Sequence edits to an antibody Fv modelled against the RNA-binding protein KhpA

The binder covers a surface of KhpA, an RNA-binding protein from Bacillota, where helices lie beside a strand and its neighbouring loops. Aliphatic side chains run through this surface, with lysines, arginines and some acidic residues around them. All structures and outcomes here are computed rather than measured, with the effect of each edit inferred from a prediction of the complex.

The target sequence is: MEKLVKTIATALVDNKEAVEVTSRQDKHTVIIEIKADSKDLGKIIGKEGKIAKAIRTITKAAAIKSGEKVVVDILQ

The starting Fv is: VH: QVQLVQSGAEVKKPGSSVKVSCKTSGGTYTYYSINWVRQAPGQGPEWMGRVFISSGSTNYAQKFQGRITITADKSTSTAYMELSSLTSEDTAIYYCARGLWYEGGQNFAYWGQGTLVTVSS VL: QSVLTQPPSASGTPGQRVTISCSGSSSNIGDNEVNWYQHLPGTAPKLLMSSDDRRASGVPARFSGSKSGTSASLAISGLRSEDEADYYCASELDDDDPVVFGGGTKLTVL

Here is the predicted structure of the unmutated complex.
């Protein structure tokens, strides 16, 4: 999950070296956290949040095989 | 620390318009939306629309399309919701709420105090 | 009529466990996350639960949430008189619509 999300986020930003993607476990939920340069956050979130929603949708689809519940947070 | 403060109650005649403001103070977030939700007496909440503060982009619920205009003034961190062609069915408490798309989905952790709009003849 | 269906009322006595249901469809609860709000008259709504079962900051542990299929549930254990309020579920929709709310449940503490 982290690798998938990091690949997507890195492709969207200007400052690729500032992209950090980590995960933590909360019971049955994997929480994926995205951190990036503040000037790039708009590129990850997208107009009207549509890119962020697409990232969440793809990540949830990829998690179906593992049976995990996944939540994606973009940290400011 | 984050506060949303709305303009005061309004009494309006049918056929007129109302404009409610919502000022955000506190916090450091740049990327958020201000959402407008109303609740009429005896009914559940109803999402009306939103504006993304940084871009000014908007989304409106289909029910209000054509009657609603939501704007943002980024310099004052203030959103405005204007509803036209008012009828008595528009009598409700109007709330603004901050949406953070990136915190595990769309949820509203911070709300304004509400603005009562009464439409009567 | 609300897209998400809640019982209009619920009741319990202090110390009991009460559940409030929220029924939807595959295009909302089924595919999307469920949030819960508490609304005390005269105040702003308060976020209780996000992402189906994640308790919001400062919310007591006696509140819990769950989701199964197209239904969600809010549970309140150790019921207290200050829990008397209106409770609303909310969910996203698949088709770029942001949020739909349930009609609400008025909880009475007897």
């Amino acid at each position: 999950m982290e690798k998938l999300v990091k690949t997507i986020a890195t492709a969207l930003v200007d400052n690729k070296e500032a992209v950090e993607v980590t995960s933590r476990q909360d019971k049955h939920t994997v929480i994926i956290e995205i951190k990036a340069d503040s000037k790039d956050l708009g590129k990850i979130i997208g107009k009207e949040g549509k890119i962020a929603k697409a990232i969440r949708t793809i990540t949830k689809a990829a998690a179906i095989k593992s049976g995990e519940k996944v939540v994606v947070d973009i940290l400011q | 620390q984050v506060q949303l403060v709305q303009s005061g109650a309004e009494v309006k005649k049918p056929g007129s318009s109302v404009k409610v403001s919502c000022k955000t103070s506190g916090g450091t977030y740049t990327y958020y939306s201000i959402n407008w939700v109303r609740q009429a007496p005896g009914q559940g909440p109803e999402w009306m629309g939103r504006v993304f503060i940084s871009s000014g982009s908007t989304n409106y619920a289909q029910k209000f399309q054509g009657r609603i205009t939501i704007t943002a003034d980024k310099s004052t961190s203030t959103a405005y919701m204007e509803l036209s062609s008012l009828t008595s069915e528009d009598t409700a408490i109007y709330y603004c709420a901050r949406g953070l798309w990136y915190e595990g989905g769309q949820n509203f952790a911070y709300w304004g105090q509400g603005t009562l709009v009464t439409v009567s003849s | 009529q609300s897209v998400l269906t809640q019982p209009p009322s619920a009741s319990g006595t202090p110390g009991q466990r009460v559940t409030i249901s929220c029924s939807g469809s595959s295009s909302n609860i089924g595919d999307n996350e469920v949030n819960w709000y508490q609304h005390l008259p005269g105040t702003a709504p308060k976020l209780l639960m996000s992402s189906d079962d994640r308790r919001a900051s400062g919310v007591p542990a006696r509140f819990s949430g769950s989701k199964s299929g197209t239904s969600a549930s809010l549970a309140i254990s150790g019921l207290r008189s200050e829990d008397e309020a209106d409770y609303y579920c909310a969910s996203e929709l698949d088709d770029d619509d942001p949020v739909v709310f349930g009609g609400g449940t008025k909880l009475t503490v007897l």

Numbering is sequential along each chain. At the start, the heavy chain lies against target L41, G42, I45, E48 and the terminal Q76, while acidic light-chain residues pair with target R56, K60 and K69. Each variant is made from, and compared with, the best design so far, called the reference.

The heavy F52A and light S51E edits together are predicted to compromise affinity for the target. In the reference, heavy F52 in CDR-H2 rests against target E48, and light S51 in CDR-L2 hydrogen-bonds to the backbone-linked site at target K69. The variant cannot be placed reliably, so its contacts are unknown. Removing the ring may cost packing, but the edits cannot be separated, and neither is kept.

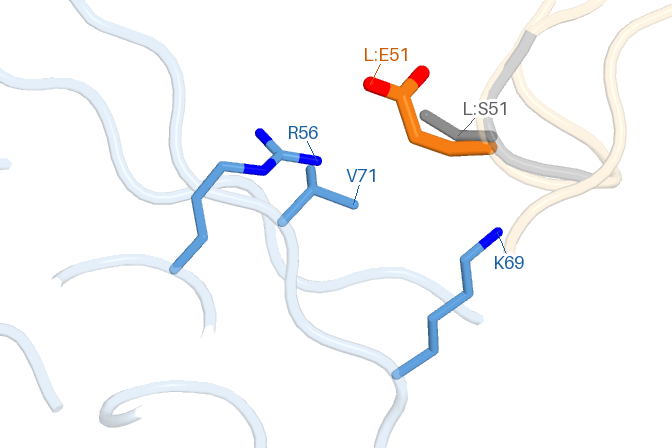
Light S51E near target R56, K69 and V71, with the old side chain gray, the new one orange and target residues blue. Only one of the repeated predictions is pictured each time, with dashes for its possible hydrogen bonds; the text counts only contacts that most of the models share.

According to the prediction, light S51A with light L93F makes the binder no better or worse at holding the target. Light 51 keeps its hydrogen bond to target K69, and light 93, in CDR-L3, keeps its own to target K53. Both bonds involve backbone atoms, which may explain why they survive new side chains. The reference stands.

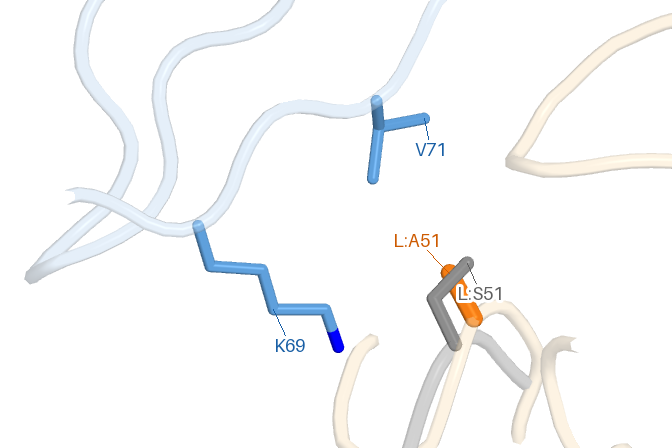
Light S51A with target K69 and V71.

Predicted binding after heavy W101F is improved. The CDR-H3 tryptophan lies against target G49 and K53, whereas phenylalanine keeps G49 and gains a backbone hydrogen bond with target R56. The smaller ring may let the loop settle better against the helix, even though heavy T30 and Y31 lose their bonds to target Q76 and light E92 loses its salt bridge to target R56. This variant becomes the reference.

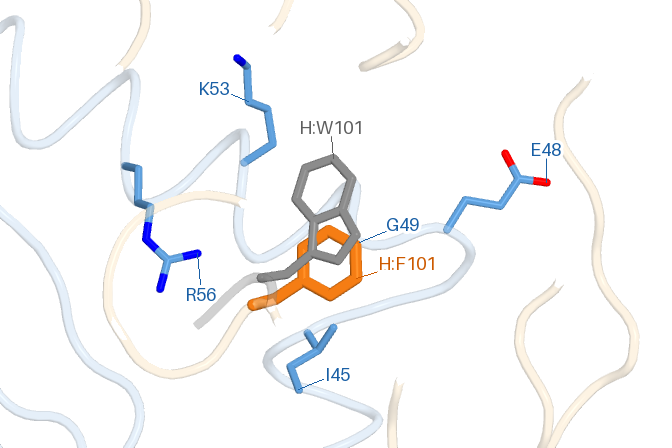
Heavy W101F with target I45, E48, G49, K53 and R56.

Heavy F52Q with light D31Y is a probable large impairment of modelled binding. The edits replace the ring beside target E48 and a CDR-L1 acid that grazes target K60. No dependable pose emerges, so the loss could lie with the packing, the charge or both. Neither edit is retained.

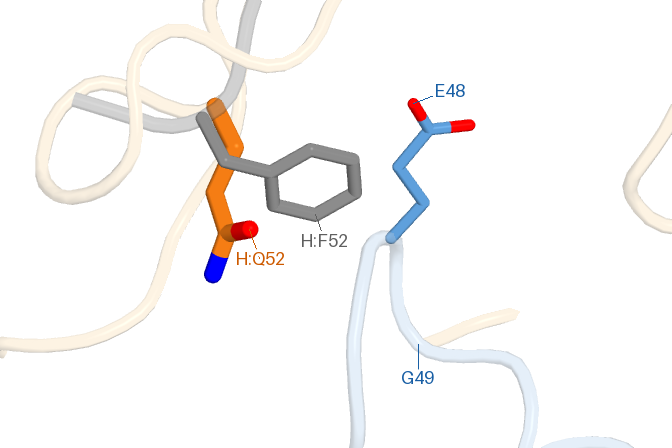
Heavy F52Q with target E48 and G49.

Given heavy R50N, predicted binding stays level. The CDR-H2 arginine only brushes target E48, and asparagine makes no lasting contact. Although the original charges are complementary, the pair seems to contribute little, and the reference is unchanged.

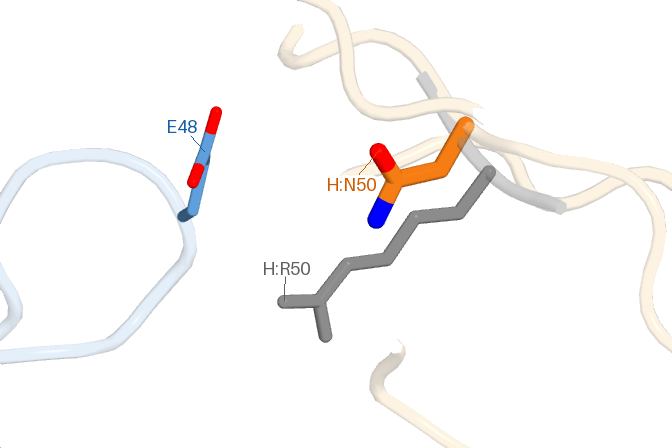
Heavy R50N with target E48.

The heavy T30N edit is predicted to spare affinity for the target. In the reference, this CDR-H1 threonine has only marginal contact with target Q76, and asparagine has none that persists. There is apparently little to lose here, and the edit is not adopted.

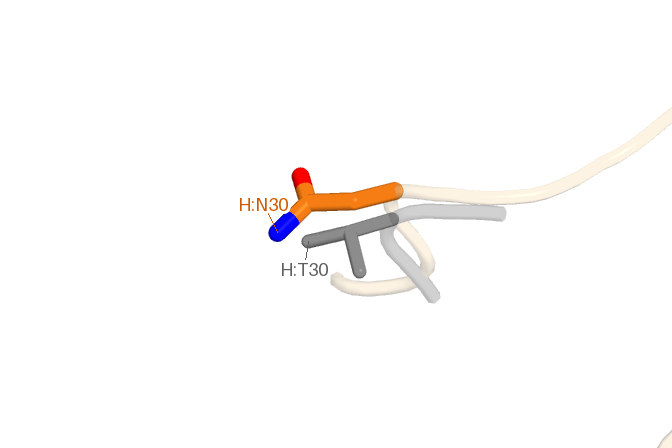
Heavy T30N, with no target residue near enough to be drawn.

In the prediction, heavy T30Q, heavy G105W and light D97W leave the binder no better or worse at holding the target. Heavy Q30 gains a backbone hydrogen bond with target Q76, and light 97 remains out of steady contact. Where glycine only skims target R56, heavy W105 lies against target A52, K53, R56, V72 and I74 and bonds to the V72 backbone. However, heavy F101 loses its bond to target R56, and heavy Y102 loses its packing on target I45 and its backbone pairing with target I74. The gains and losses may cancel, and the reference stands.

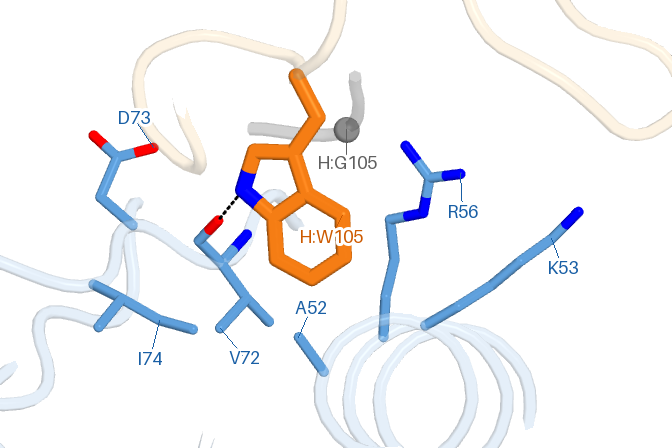
Heavy G105W with target A52, K53, R56, V72, D73 and I74.

Predicted binding after heavy T28S with light S51G is greatly reduced. In the reference, heavy T28 has a backbone hydrogen bond with target Q76, and light S51 has one with target K69 while packing against target V71. The variant has no trustworthy placement. Glycine could loosen CDR-L2 and give up the V71 contact, but the heavy edit may also be responsible. Both are discarded.

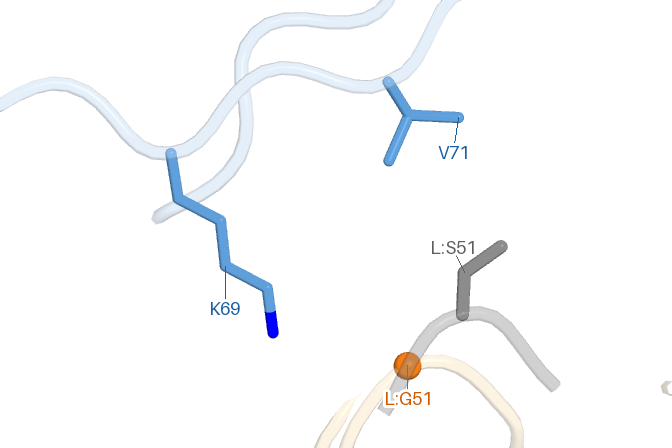
Light S51G with target K69 and V71.

Heavy G104R is a probable large impairment of computed binding. The CDR-H3 glycine makes backbone hydrogen bonds with target R56, V72 and D73, whereas arginine only grazes target E48, K50 and R56. Heavy F101 also loses its bond to target R56, and light D96 its salt bridge to target K50. A long, positive side chain plausibly fits badly so near target R56, and the edit is dropped.

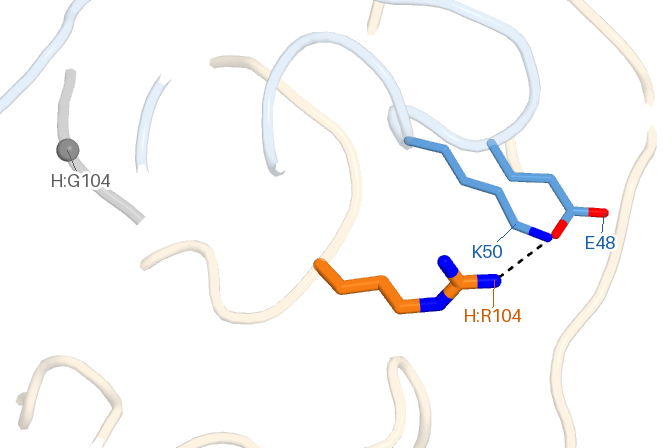
Heavy G104R with target E48 and K50, the old binder laid onto the new pose.

With heavy Y31K, light D52E and light D96N, predicted binding drops sharply. The CDR-H1 tyrosine covers target G42 and I45, but lysine scarcely reaches G42. Light E52 keeps the salt bridge to target K69 without the packing, and light N96 forfeits the bridge to target K50. The binder shifts, and heavy F101 and Y102 lose their bonds to target R56 and I74, respectively. Lysine seems a poor cover for a nonpolar patch, though no edit is isolated. The reference stands.

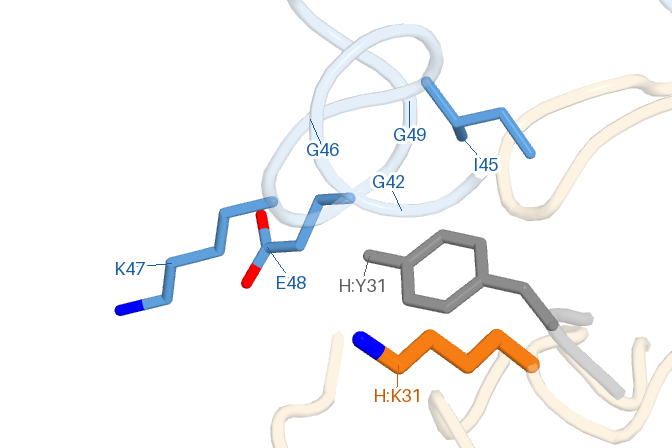
Heavy Y31K with target G42, I45, G46, K47, E48 and G49.

The heavy R50Q and light S51Q edits are predicted to compromise affinity. Heavy 50 loses its faint contact with target E48, while light Q51 meets target K69 and V71 much as serine does. These local contacts do not explain the result. More telling, perhaps, is that heavy G104 loses its bonds to target R56, V72 and D73. Neither edit is kept.

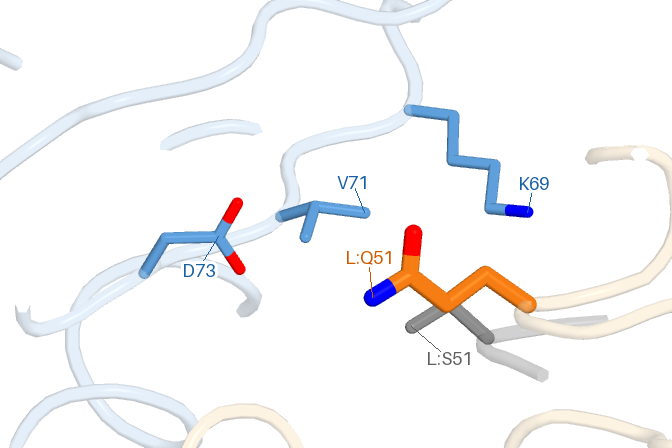
Light S51Q with target K69, V71 and D73.

According to the prediction, heavy G104D with light S51N makes the binder better at holding the target. Aspartate keeps a backbone bond with target D73, bonds to the target V72 backbone, packs against target R56, V71 and V72, and forms salt bridges with target R56 and K60. Light N51 preserves the contacts with target K69 and V71, and light D94 gains a bridge to target K53 as light D96 loses its bridge to target K50. Set beside the arginine variant, this suggests that heavy 104 suits a short acid, although the credit belongs to the pair. Both edits enter the reference.

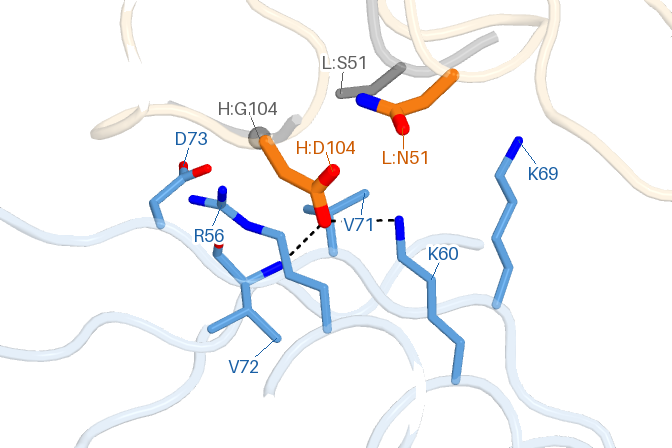
Heavy G104D and light S51N with target R56, K60, K69, V71, V72 and D73.

Predicted binding after heavy T58A, heavy Y102F and light L93D is improved. Heavy 58 has no steady contact before or after, and light 93 gives up its bond to target K53. Heavy Y102 lies against target I45, I74 and Q76, with backbone bonds to R56 and I74, whereas F102 nestles among target I34, I44, A52, I55, R56, V72, D73 and I74. Without its hydroxyl, the ring can plausibly enter the greasy pocket between helix and strand, though this edit is not tested alone. Heavy T30 and Y31 regain their bonds to target Q76, while heavy D104 loses its hold on target K60 and V72. All these edits are carried forward.

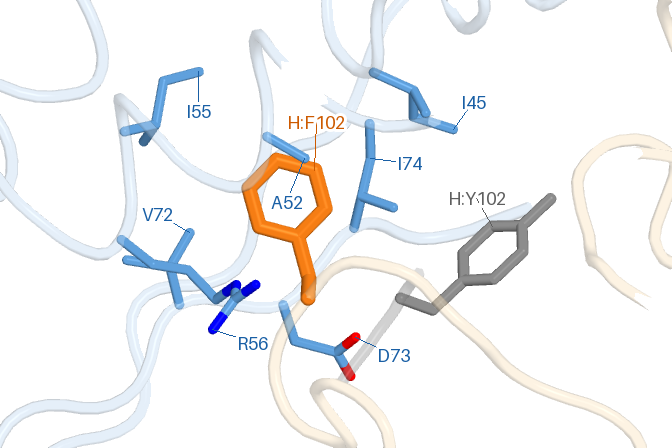
Heavy Y102F with target I45, A52, I55, R56, V72, D73 and I74, the old binder laid onto the new pose.

Heavy F52Y is a probable large impairment of modelled binding. Tyrosine still lies against target E48, and it adds a bond to the E48 backbone and contact with target G49. Elsewhere, heavy S57 loses its packing on target E48, light E33 its bridge to target R56, and light N51 a bond to target K69. The local gains do not explain the result, though accommodating the hydroxyl may displace the rest of the interface. Phenylalanine stays.

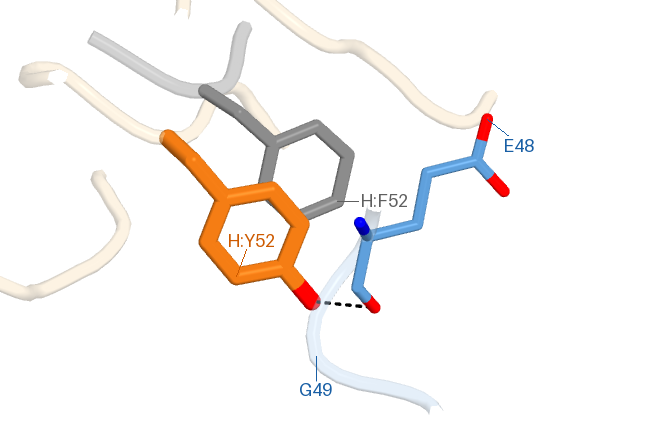
Heavy F52Y with target E48 and G49.

Given heavy E103Y, predicted binding drops steeply. The CDR-H3 glutamate packs against target D73 despite their like charges, whereas tyrosine leaves D73 and only skims target R56 and V72. Light N51 and R54 also lose contacts with target K69. The glutamate may help position the loop, outweighing any repulsion, and it is retained.

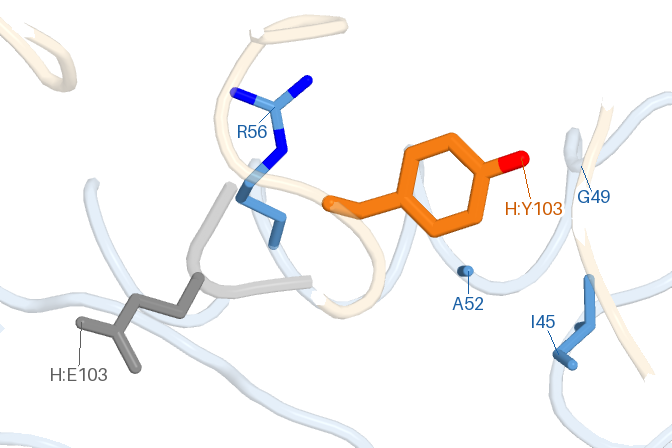
Heavy E103Y with target I45, G49, A52 and R56, the old binder laid onto the new pose.

The best design carries heavy T58A, W101F, Y102F and G104D with light S51N and L93D. Its interface is modelled with confidence, and it is predicted to bind far better than the starting Fv.

Its sequence is: VH: QVQLVQSGAEVKKPGSSVKVSCKTSGGTYTYYSINWVRQAPGQGPEWMGRVFISSGSANYAQKFQGRITITADKSTSTAYMELSSLTSEDTAIYYCARGLFFEDGQNFAYWGQGTLVTVSS VL: QSVLTQPPSASGTPGQRVTISCSGSSSNIGDNEVNWYQHLPGTAPKLLMSNDDRRASGVPARFSGSKSGTSASLAISGLRSEDEADYYCASEDDDDDPVVFGGGTKLTVL

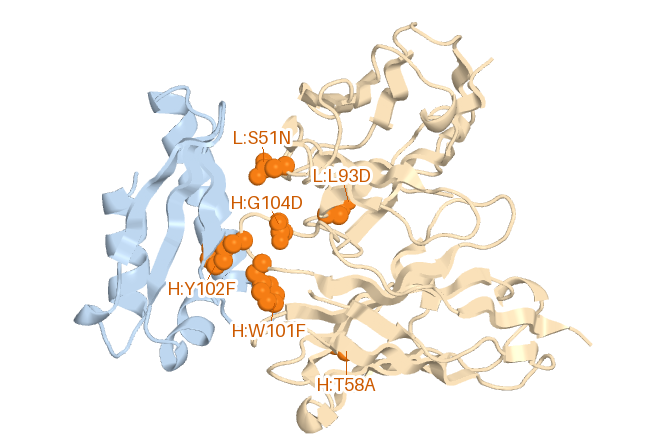
The final complex, with the target pale blue, the binder pale orange and side chains that differ from the start as orange spheres.

The predictions favor a binder with an aromatic centre and an acidic flank. Phenylalanine at heavy 101 covers target I45 and G49, and phenylalanine at heavy 102 fills the pocket lined by target I34, I44, I55, V72 and I74. Heavy Y31 covers target L41, G42 and I45, while heavy F52, for which every replacement tried accompanies a predicted loss, rests on target E48. Acids at light 33, 92 and 94 meet target K53, R56 and K60, and those at light 52 and 53 meet target K69, alongside asparagine at light 51. Aspartate at heavy 104 and glutamate at heavy 103 are also favored, whereas heavy 30 and 50 each tolerate asparagine. The clearest things to avoid are arginine at heavy 104 and tyrosine at heavy 52 or 103. More generally, the predictions disfavor buying a new local contact at the expense of the established ones around it.